Fitting a minibinder to a Trm112 family protein

A patch of exposed nonpolar side chains bordered by charges poses a double problem. A binder must fit the patch closely enough to exclude water, and it must also provide for the charged side chains and backbone groups that lose water along the way. The target here, a Trm112 family protein from Planctomycetota, offered such a site, much of it built from loops. The binder was a minibinder of 79 residues. No binder described here was made or assayed; all structures and binding effects are predictions.

Target sequence: MPINLQPYAQLLVCPACRSRLIVDGPSFVCSSDSCRLRYAVKDDIPVMLSDEAQPVAPDAWVAIVQQATANHS

Starting binder sequence: GKSKLSKKELKERMKQAISLLKEMTGVDVSVEAFEEADDDDDDWVDAFKELMEEFAKKSKKNAKTITTIAKNIYSTLLN

Predicted complex (target, then binder):
Amino acid sequence: MPINLQPYAQLLVCPACRSRLIVDGPSFVCSSDSCRLRYAVKDDIPVMLSDEAQPVAPDAWVAIVQQATANHS
Amino acid sequence: GKSKLSKKELKERMKQAISLLKEMTGVDVSVEAFEEADDDDDDWVDAFKELMEEFAKKSKKNAKTITTIAKNIYSTLLN
């Protein structure tokens, strides 16, 4: 089973903009539209480095945020 | 508009972070100094910082990643 990332999302923030993080599969995605960065998990450890983050296309980012908001309400 | 977390809530979040990092890395660290630290004097913050350094030292191959997690948690819980 993959590691549960939700507890980490509650403790960590985006290192670039300090917005909340959203769990998307085996990664974290910044919840800020102006940031839209994805942070990978390597060896079960979140790589919380802004210079190693991957940009998320706006369409994909909106879908990720919209899904996370629906689940959390 | 949410207010800052109380010291009790911040310490509880740091405790959760220590537990998650122990499970994630398999590194065995002593939490006694952190748990015994005085809530009123910020000693638990220094103890947390020392624990994160111990995690990084003992994990070696993941030291950079653990350091970024520690700084992230530390910065978040104090801001």
């Amino acid at each position: 089973m993959p590691i549960n990332l939700q507890p980490y999302a509650q403790l960590l923030v985006c290192p670039a903009c300090r917005s909340r993080l959203i769990v998307d599969g085996p990664s974290f995605v910044c919840s800020s539209d102006s940031c839209r960065l994805r942070y990978a998990v390597k060896d079960d450890i979140p790589v919380m480095l802004s210079d190693e983050a991957q940009p998320v296309a706006p369409d994909a980012w909106v879908a990720i945020v919209q899904q996370a908001t629906a689940n959390h309400s | 508009g949410k207010s800052k977390l109380s010291k009790k809530e911040l310490k509880e979040r740091m405790k959760q972070a220590i537990s998650l990092l122990k499970e994630m890395t398999g590194v065995d660290v002593s939490v006694e100094a952190f748990e015994e630290a005085d809530d009123d004097d910020d000693d638990w913050v220094d103890a947390f910082k020392e624990l994160m350094e111990e995690f990084a030292k003992k994990s070696k191959k993941n030291a950079k990643t653990i350091t970024t997690i520690a700084k992230n948690i530390y910065s978040t819980l104090l801001n």

The starting binder used mainly its first and fourth helices. Helix 1 lay against the target's P7, Y8, Q10 and L11 and reached its D44 to P46. Helix 4 crossed the target's I45 to L49, then L12 and V13, and ended near R18. Each mutant was built on the best design so far, called the working design, and compared with it. All replacements are in the binder.

The first mutant was R13E/N62Q. The binder's R13 had hydrogen bonded to the backbone of target Q10 and packed on L11, while N62, in a loop, had rested on target I45. Predicted binding was reduced, and the mutant could not be placed reliably. Glutamate cannot donate a hydrogen bond to a backbone carbonyl as arginine can, a plausible cost, although the longer amide at 62 may also have mattered.

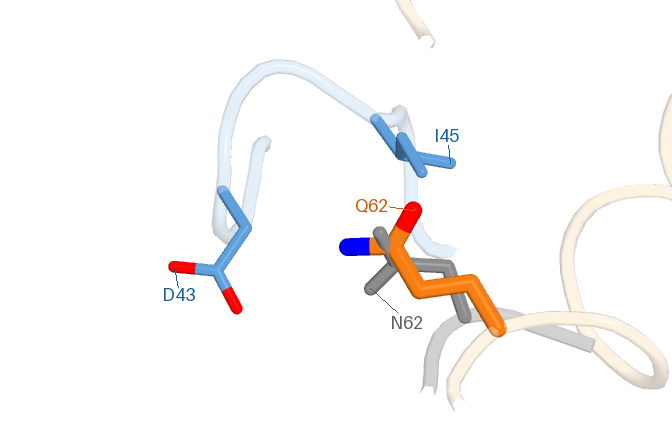
N62Q near target D43 and I45, with the old side chain gray, the new one orange and target residues blue. In every panel, a dashed line is a polar contact in that particular model; only those that persist from model to model count as bonds in the text.

N72K/N79M altered helix 4 and the binder's tail. N72 had packed on target L12 and V13 and hydrogen bonded to the V13 backbone, whereas N79 only grazed target R18. The pair was predicted to weaken binding and gave no dependable pose. Lysine may have been a poor substitute because it put a charge where a short, neutral amide had fitted among nonpolar groups.

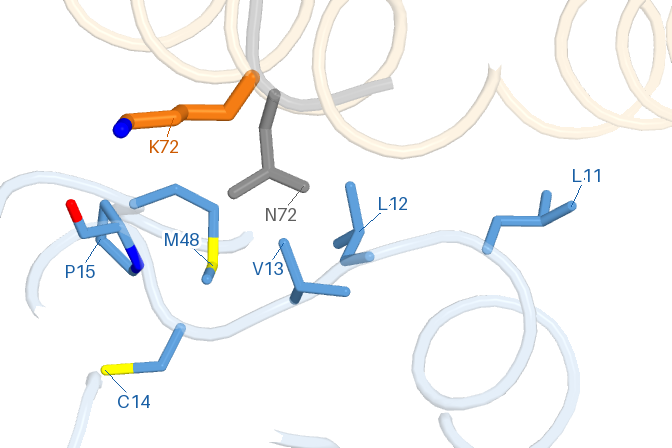
N72K laid onto the earlier design's pose, with target L11 to P15 and M48.

In L20Y/K64I/N72Y, N72 and its backbone bond were replaced along with two other contact residues. L20 had packed on target P7 and Y8, with a backbone hydrogen bond to Y8, and K64 had lain on target L49 and formed a salt bridge with E52. Predicted binding was reduced. With the arrangement uncertain, crowding by either tyrosine and loss of the lysine's charge were all possible causes.

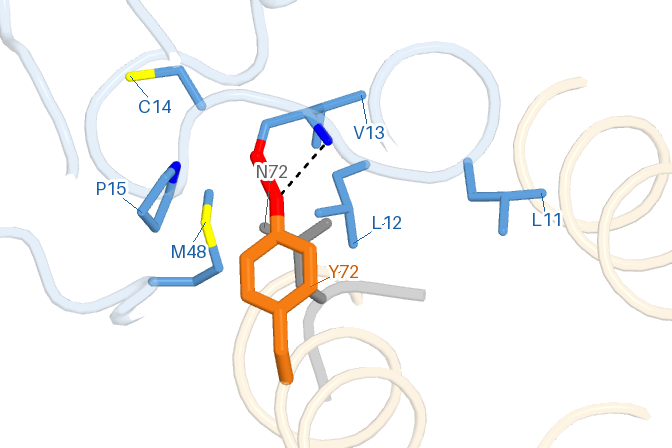
N72Y beside target L11 to P15 and M48.

M24L was a single replacement in helix 1, where methionine had touched target Y8, D44, I45 and P46. Predicted binding was unchanged, so the starting sequence remained the working design. The leucine reached only D44 and I45. In this setting, a shorter nonpolar side chain apparently served about as well despite covering less of the target.

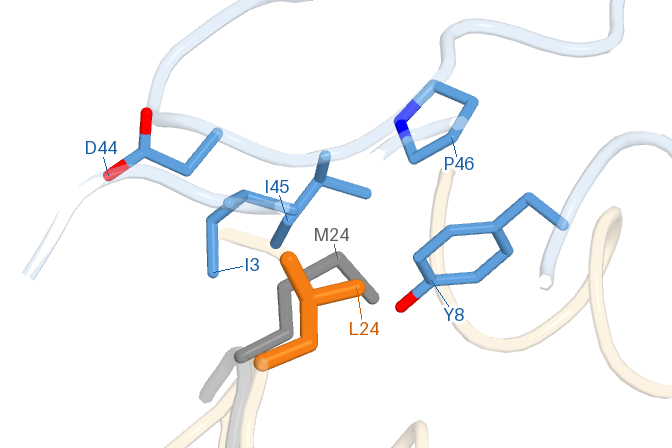
M24L among target I3, Y8, D44, I45 and P46.

R13E/A17G also lay in helix 1. R13 had engaged the target's Q10 backbone and L11, and A17 had just brushed L11. These replacements were predicted to weaken binding, and no convincing complex emerged. Two mutants containing R13E had now fared alike, casting suspicion on the glutamate, but glycine tends to destabilize helices and could have contributed.

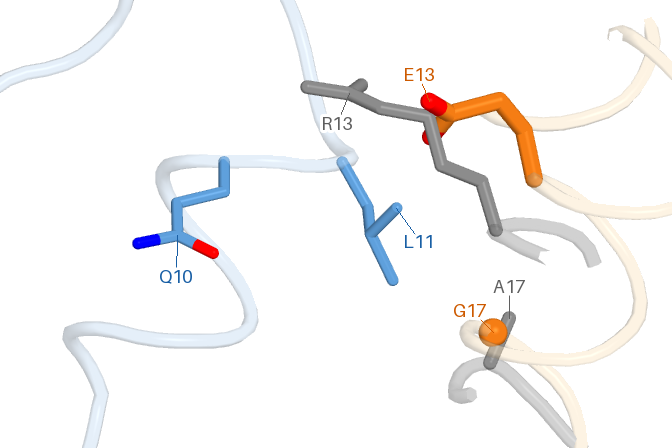
R13E and A17G beside target Q10 and L11.

V45I/T65R combined a position in helix 3, which had no consistent target contact, with a threonine in helix 4 that packed on target I45 and V47. Predicted binding was improved, and this became the working design. The binder's new I45 still made no regular contact. R65 kept the threonine's partners and added target K42, despite the like charges. Arginine's long hydrocarbon stem may have covered more of that loop, although better packing within the binder at 45 could also explain the gain.

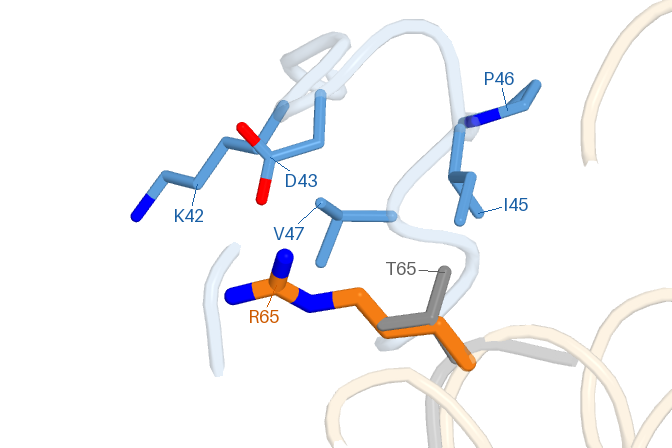
T65R against target K42, D43, I45, P46 and V47.

K64R/N72L replaced a lysine that now touched only target L49, and the asparagine that lay on target L12 and V13 and bonded to the V13 backbone. Predicted binding stayed about level, and neither replacement was kept. R64 added salt bridges to target D51 and E52. L72 gave up the hydrogen bond but reached target P15 and M48 as well, and binder L20 picked up target L11. The new contacts may simply have offset the lost bond.

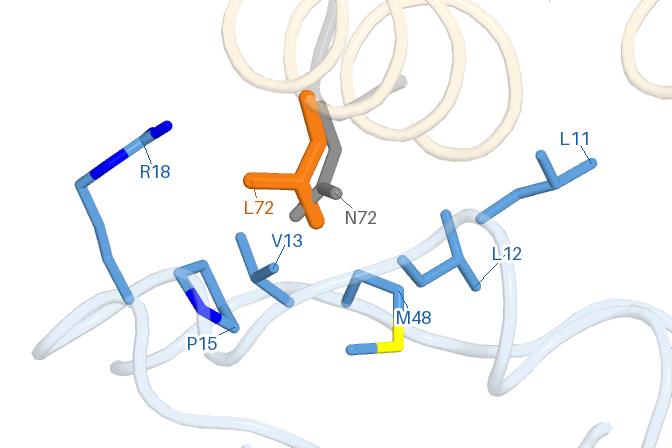
N72L with target L11, L12, V13, P15, R18 and M48.

M24F/T76M enlarged two side chains: M24, which lay on target Y8 and D44 to P46, and T76, which lay on target V13. The result was a reduction in predicted binding, with no trustworthy placement. A rigid ring at 24 or a longer chain at 76 may have exceeded the room available.

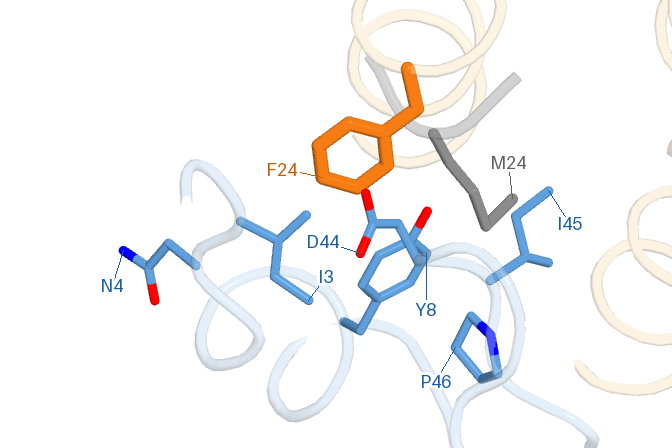
M24F among target I3, N4, Y8, D44, I45 and P46.

S75L replaced a serine near the end of helix 4 that hydrogen bonded to target R18. On its own, it was predicted to weaken binding. Leucine found no lasting target contact, and binder R65 no longer held its charge close to target K42. The likely cost was the hydrogen bond, since a hydroxyl can accept one from arginine and a hydrocarbon cannot.

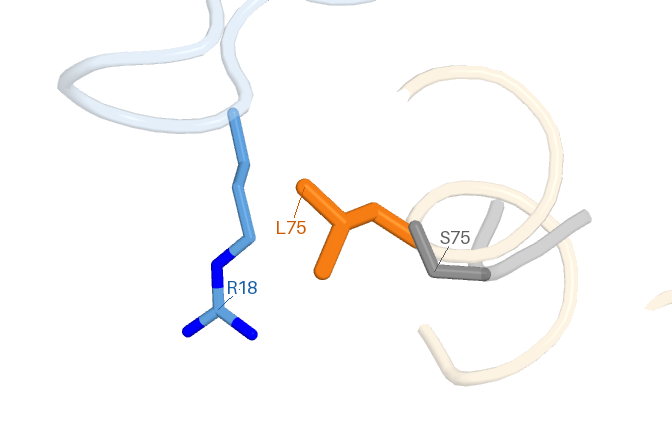
S75L beside target R18.

R65L/I66V changed neighbors in helix 4. R65 had covered target K42, I45 and V47, and I66 had touched target I45. Predicted binding was essentially unchanged, and the working design stood. The pose shifted, however: L65 now met target Y8, and V66 had no stable partner. Binder R13 and A17 gained contacts with target L11, and T68 with target I45, while L20 lost target P7 and M24 lost target I45 and P46. One set of contacts seemed to have been traded for a comparable one.

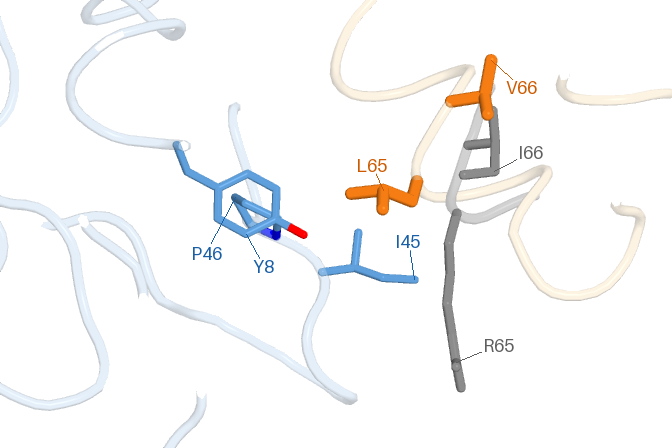
R65L and I66V with target Y8, I45 and P46, the old binder laid onto the new pose.

N62I/N72L removed the amide resting on target I45 and the one that packed on target L12 and V13 and bonded to the V13 backbone. Predicted binding was sharply reduced, and the binder's position was unresolved. N72L had been tolerated alongside K64R, so either that partner had compensated or N62I was the problem. A branched isoleucine may not suit a loop shape that asparagine adopts easily.

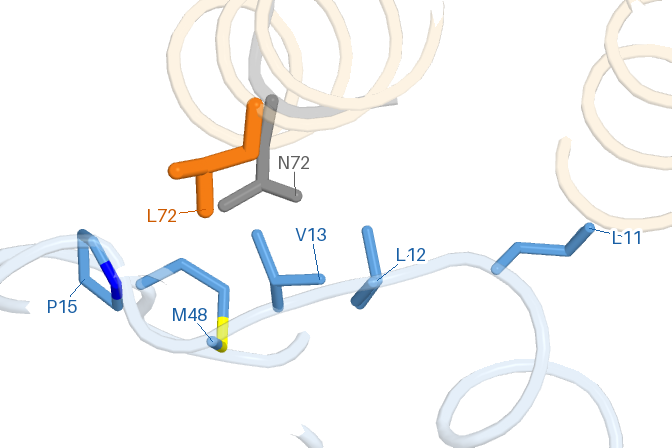
N72L near target L11, L12, V13, P15 and M48.

L20P/I69A replaced the leucine on target P7 and Y8 and the isoleucine on target P46. Together they were predicted to weaken binding greatly, leaving no credible pose. Proline lacks the backbone NH that a helix needs and probably distorted helix 1, while alanine may have left a gap over target P46.

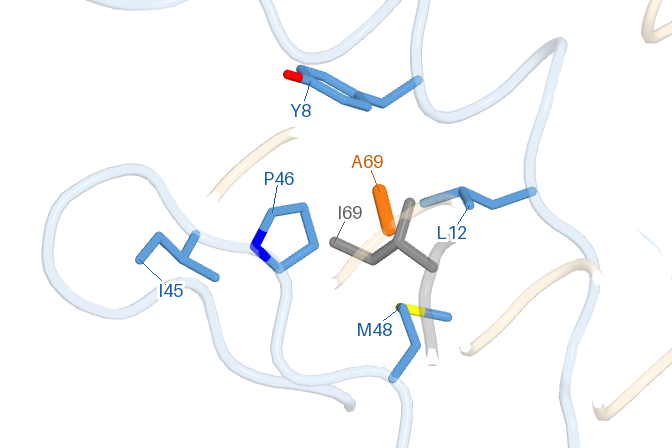
I69A with target Y8, L12, I45, P46 and M48.

M24L was then made in the working design containing V45I/T65R, where methionine still touched target Y8 and D44 to P46. This time predicted binding was improved, and the replacement was carried forward. L24 packed on target Y8 and I45, and binder T68 lost target M48. The contacts did not explain the gain, though leucine has less flexibility to surrender on binding. A replacement that made no difference in one sequence had helped in another.

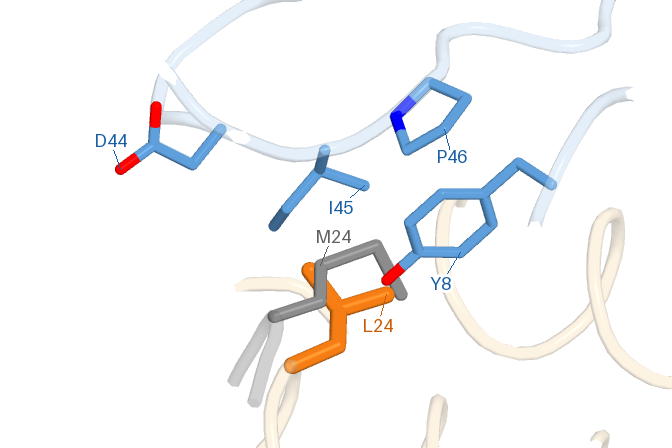
M24L against target Y8, D44, I45 and P46.

L20R/N79G changed a leucine now packed on target P7, Y8 and L11, and the terminal asparagine that skimmed target R18. A large reduction in predicted binding followed, and no pose could be trusted. Given how little N79 touched, the likelier cause was arginine's charge, forced into a nonpolar patch.

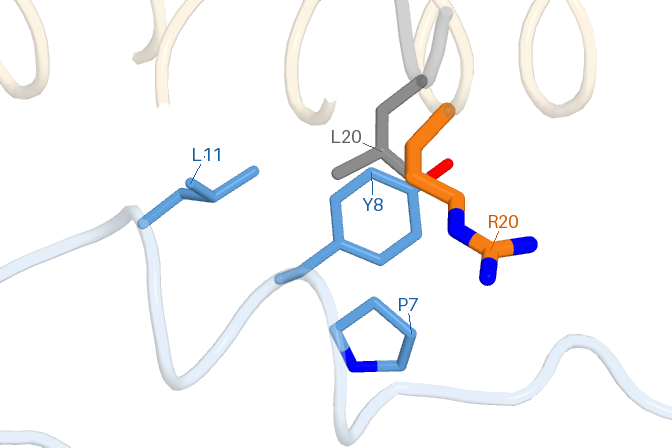
L20R beside target P7, Y8 and L11.

A17Y/T76Y put aromatic rings in place of an alanine that scarcely met target L11 and a threonine on target V13. Predicted binding was greatly reduced, with no well-defined complex. Either ring could have held the helices off the target, since light contact need not mean spare room.

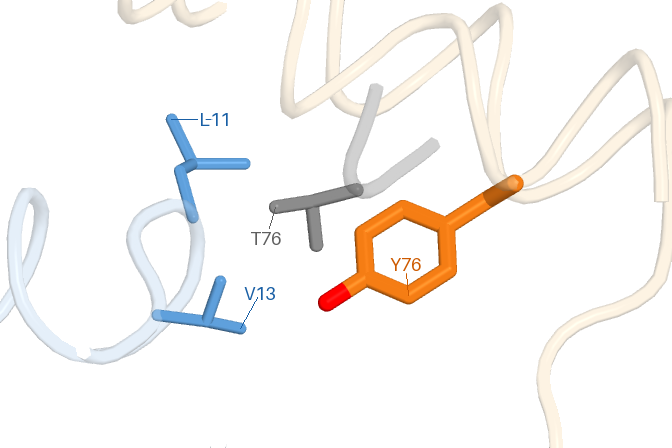
T76Y laid onto the earlier design's pose, with target L11 and V13.

A17L/L20A/I73V redistributed nonpolar bulk around target L11. A17 had lightly touched it, L20 had covered it along with P7 and Y8, and I73 had packed on it and L12. The combination was predicted to weaken binding severely, and the docking was uncertain. Added volume at 17 apparently could not replace that removed at 20 and 73, and may itself have clashed.

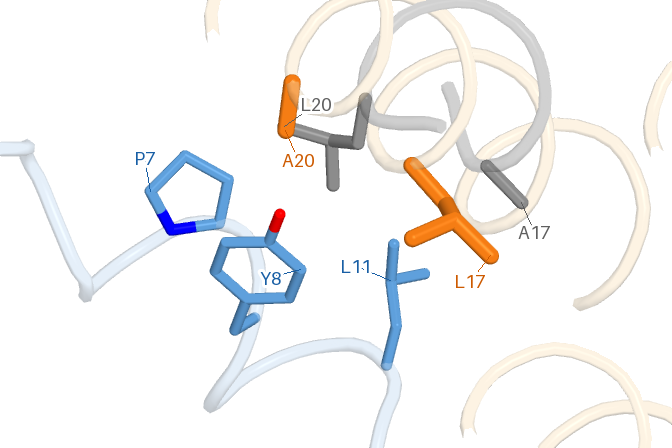
L20A and A17L with target P7, Y8 and L11.

T68A/T76N replaced two threonines in helix 4, which touched target L49 and V13 respectively. The pair was predicted to strengthen binding and joined the working design. A68 still lay on target L49, and N76 kept target V13 while adding a hydrogen bond to the target's L11 backbone. That bond may have helped, as may alanine's greater preference for helices, but the two effects were not separated.

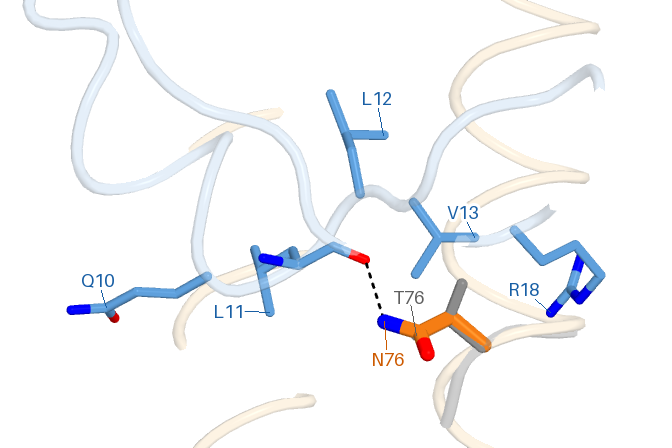
T76N with target Q10 to V13 and R18.

L20G/I69V/I73V shortened the side chains that lay on target P7 and Y8, on P46, and on L11 and L12, in that order. Predicted binding was much reduced. G20 made only a backbone hydrogen bond to target Y8, V69 kept P46, and V73 lost L12. Binder R13 also lost its bond to target Q10, and L24 and R65 both lost target I45. Removing so much nonpolar volume, and putting glycine in a helix, probably loosened the whole interface.

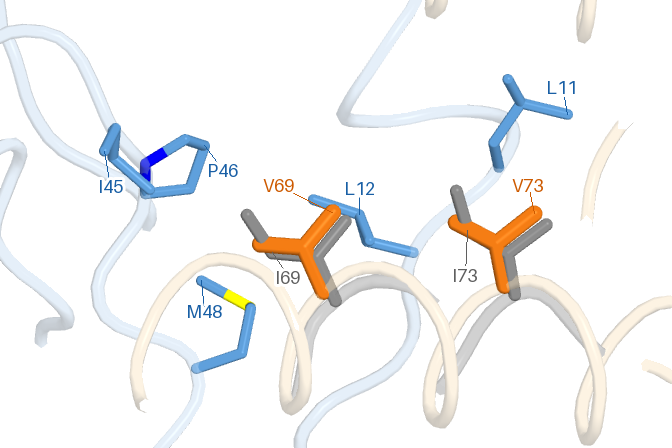
I69V and I73V among target L11, L12, I45, P46 and M48.

W44M/A63K/I69V changed two binder residues without persistent target contacts, and the isoleucine on target P46. Predicted binding was improved, and all three replacements were kept. V69 still touched P46, M44 and K63 made no steady contact, and binder K61 took over from N62 on target I45. The contacts offered no clear explanation, though an adjustment within the binder was possible. The result did suggest that I69V was not the main cause of the preceding loss.

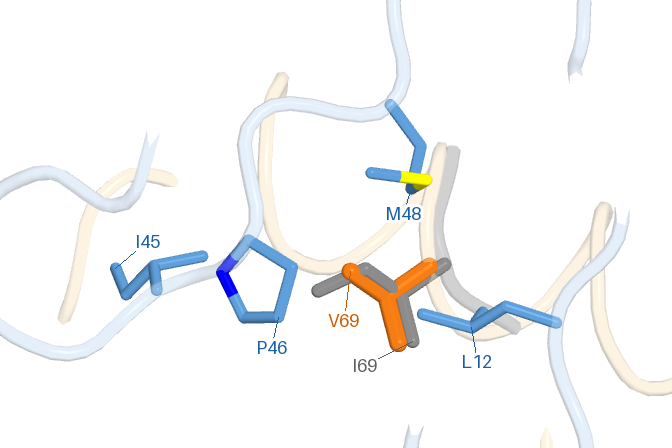
I69V with target L12, I45, P46 and M48.

This last mutant was the best overall, with a confidently modelled interface and predicted binding greatly improved over the start. It carried M24L/W44M/V45I/A63K/T65R/T68A/I69V/T76N. In its model, R65 also formed a salt bridge with target D43, which may have offset the nearby K42 charge.

Final binder sequence: GKSKLSKKELKERMKQAISLLKELTGVDVSVEAFEEADDDDDDMIDAFKELMEEFAKKSKKNKKRITAVAKNIYSNLLN

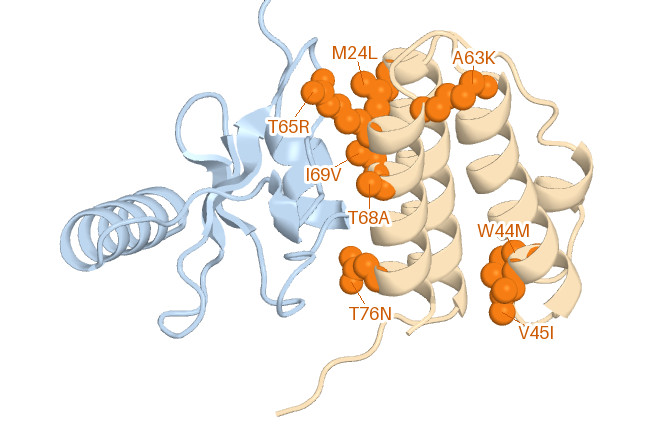
The final complex, with the target pale blue, the binder pale orange and side chains that differ from the start as orange spheres.

For this target, the predictions favored medium-sized nonpolar side chains at the center: binder L20 on target P7 and Y8, L24 and I66 on target I45, V69 on target P46, and I73 on target L11 and L12. Alanine sufficed at 68, over target M48 and L49. Near the target's L11 to R18 stretch, they favored small polar residues, with binder N72 and N76 bonding to the V13 and L11 backbone and S75 to R18. Long basic side chains suited the rim, with binder R13 on target L11, K64 by target L49 and E52, and R65 along target K42, D43, I45 and V47, although leucines at 65 and 72 were each tolerated in one combination.

The predictions disfavored leucine at 75 and every mutant that replaced L20, put glutamate at 13, or brought a new aromatic ring into the interface. Only the first of these was tested alone, so the others are cautions drawn from combined replacements.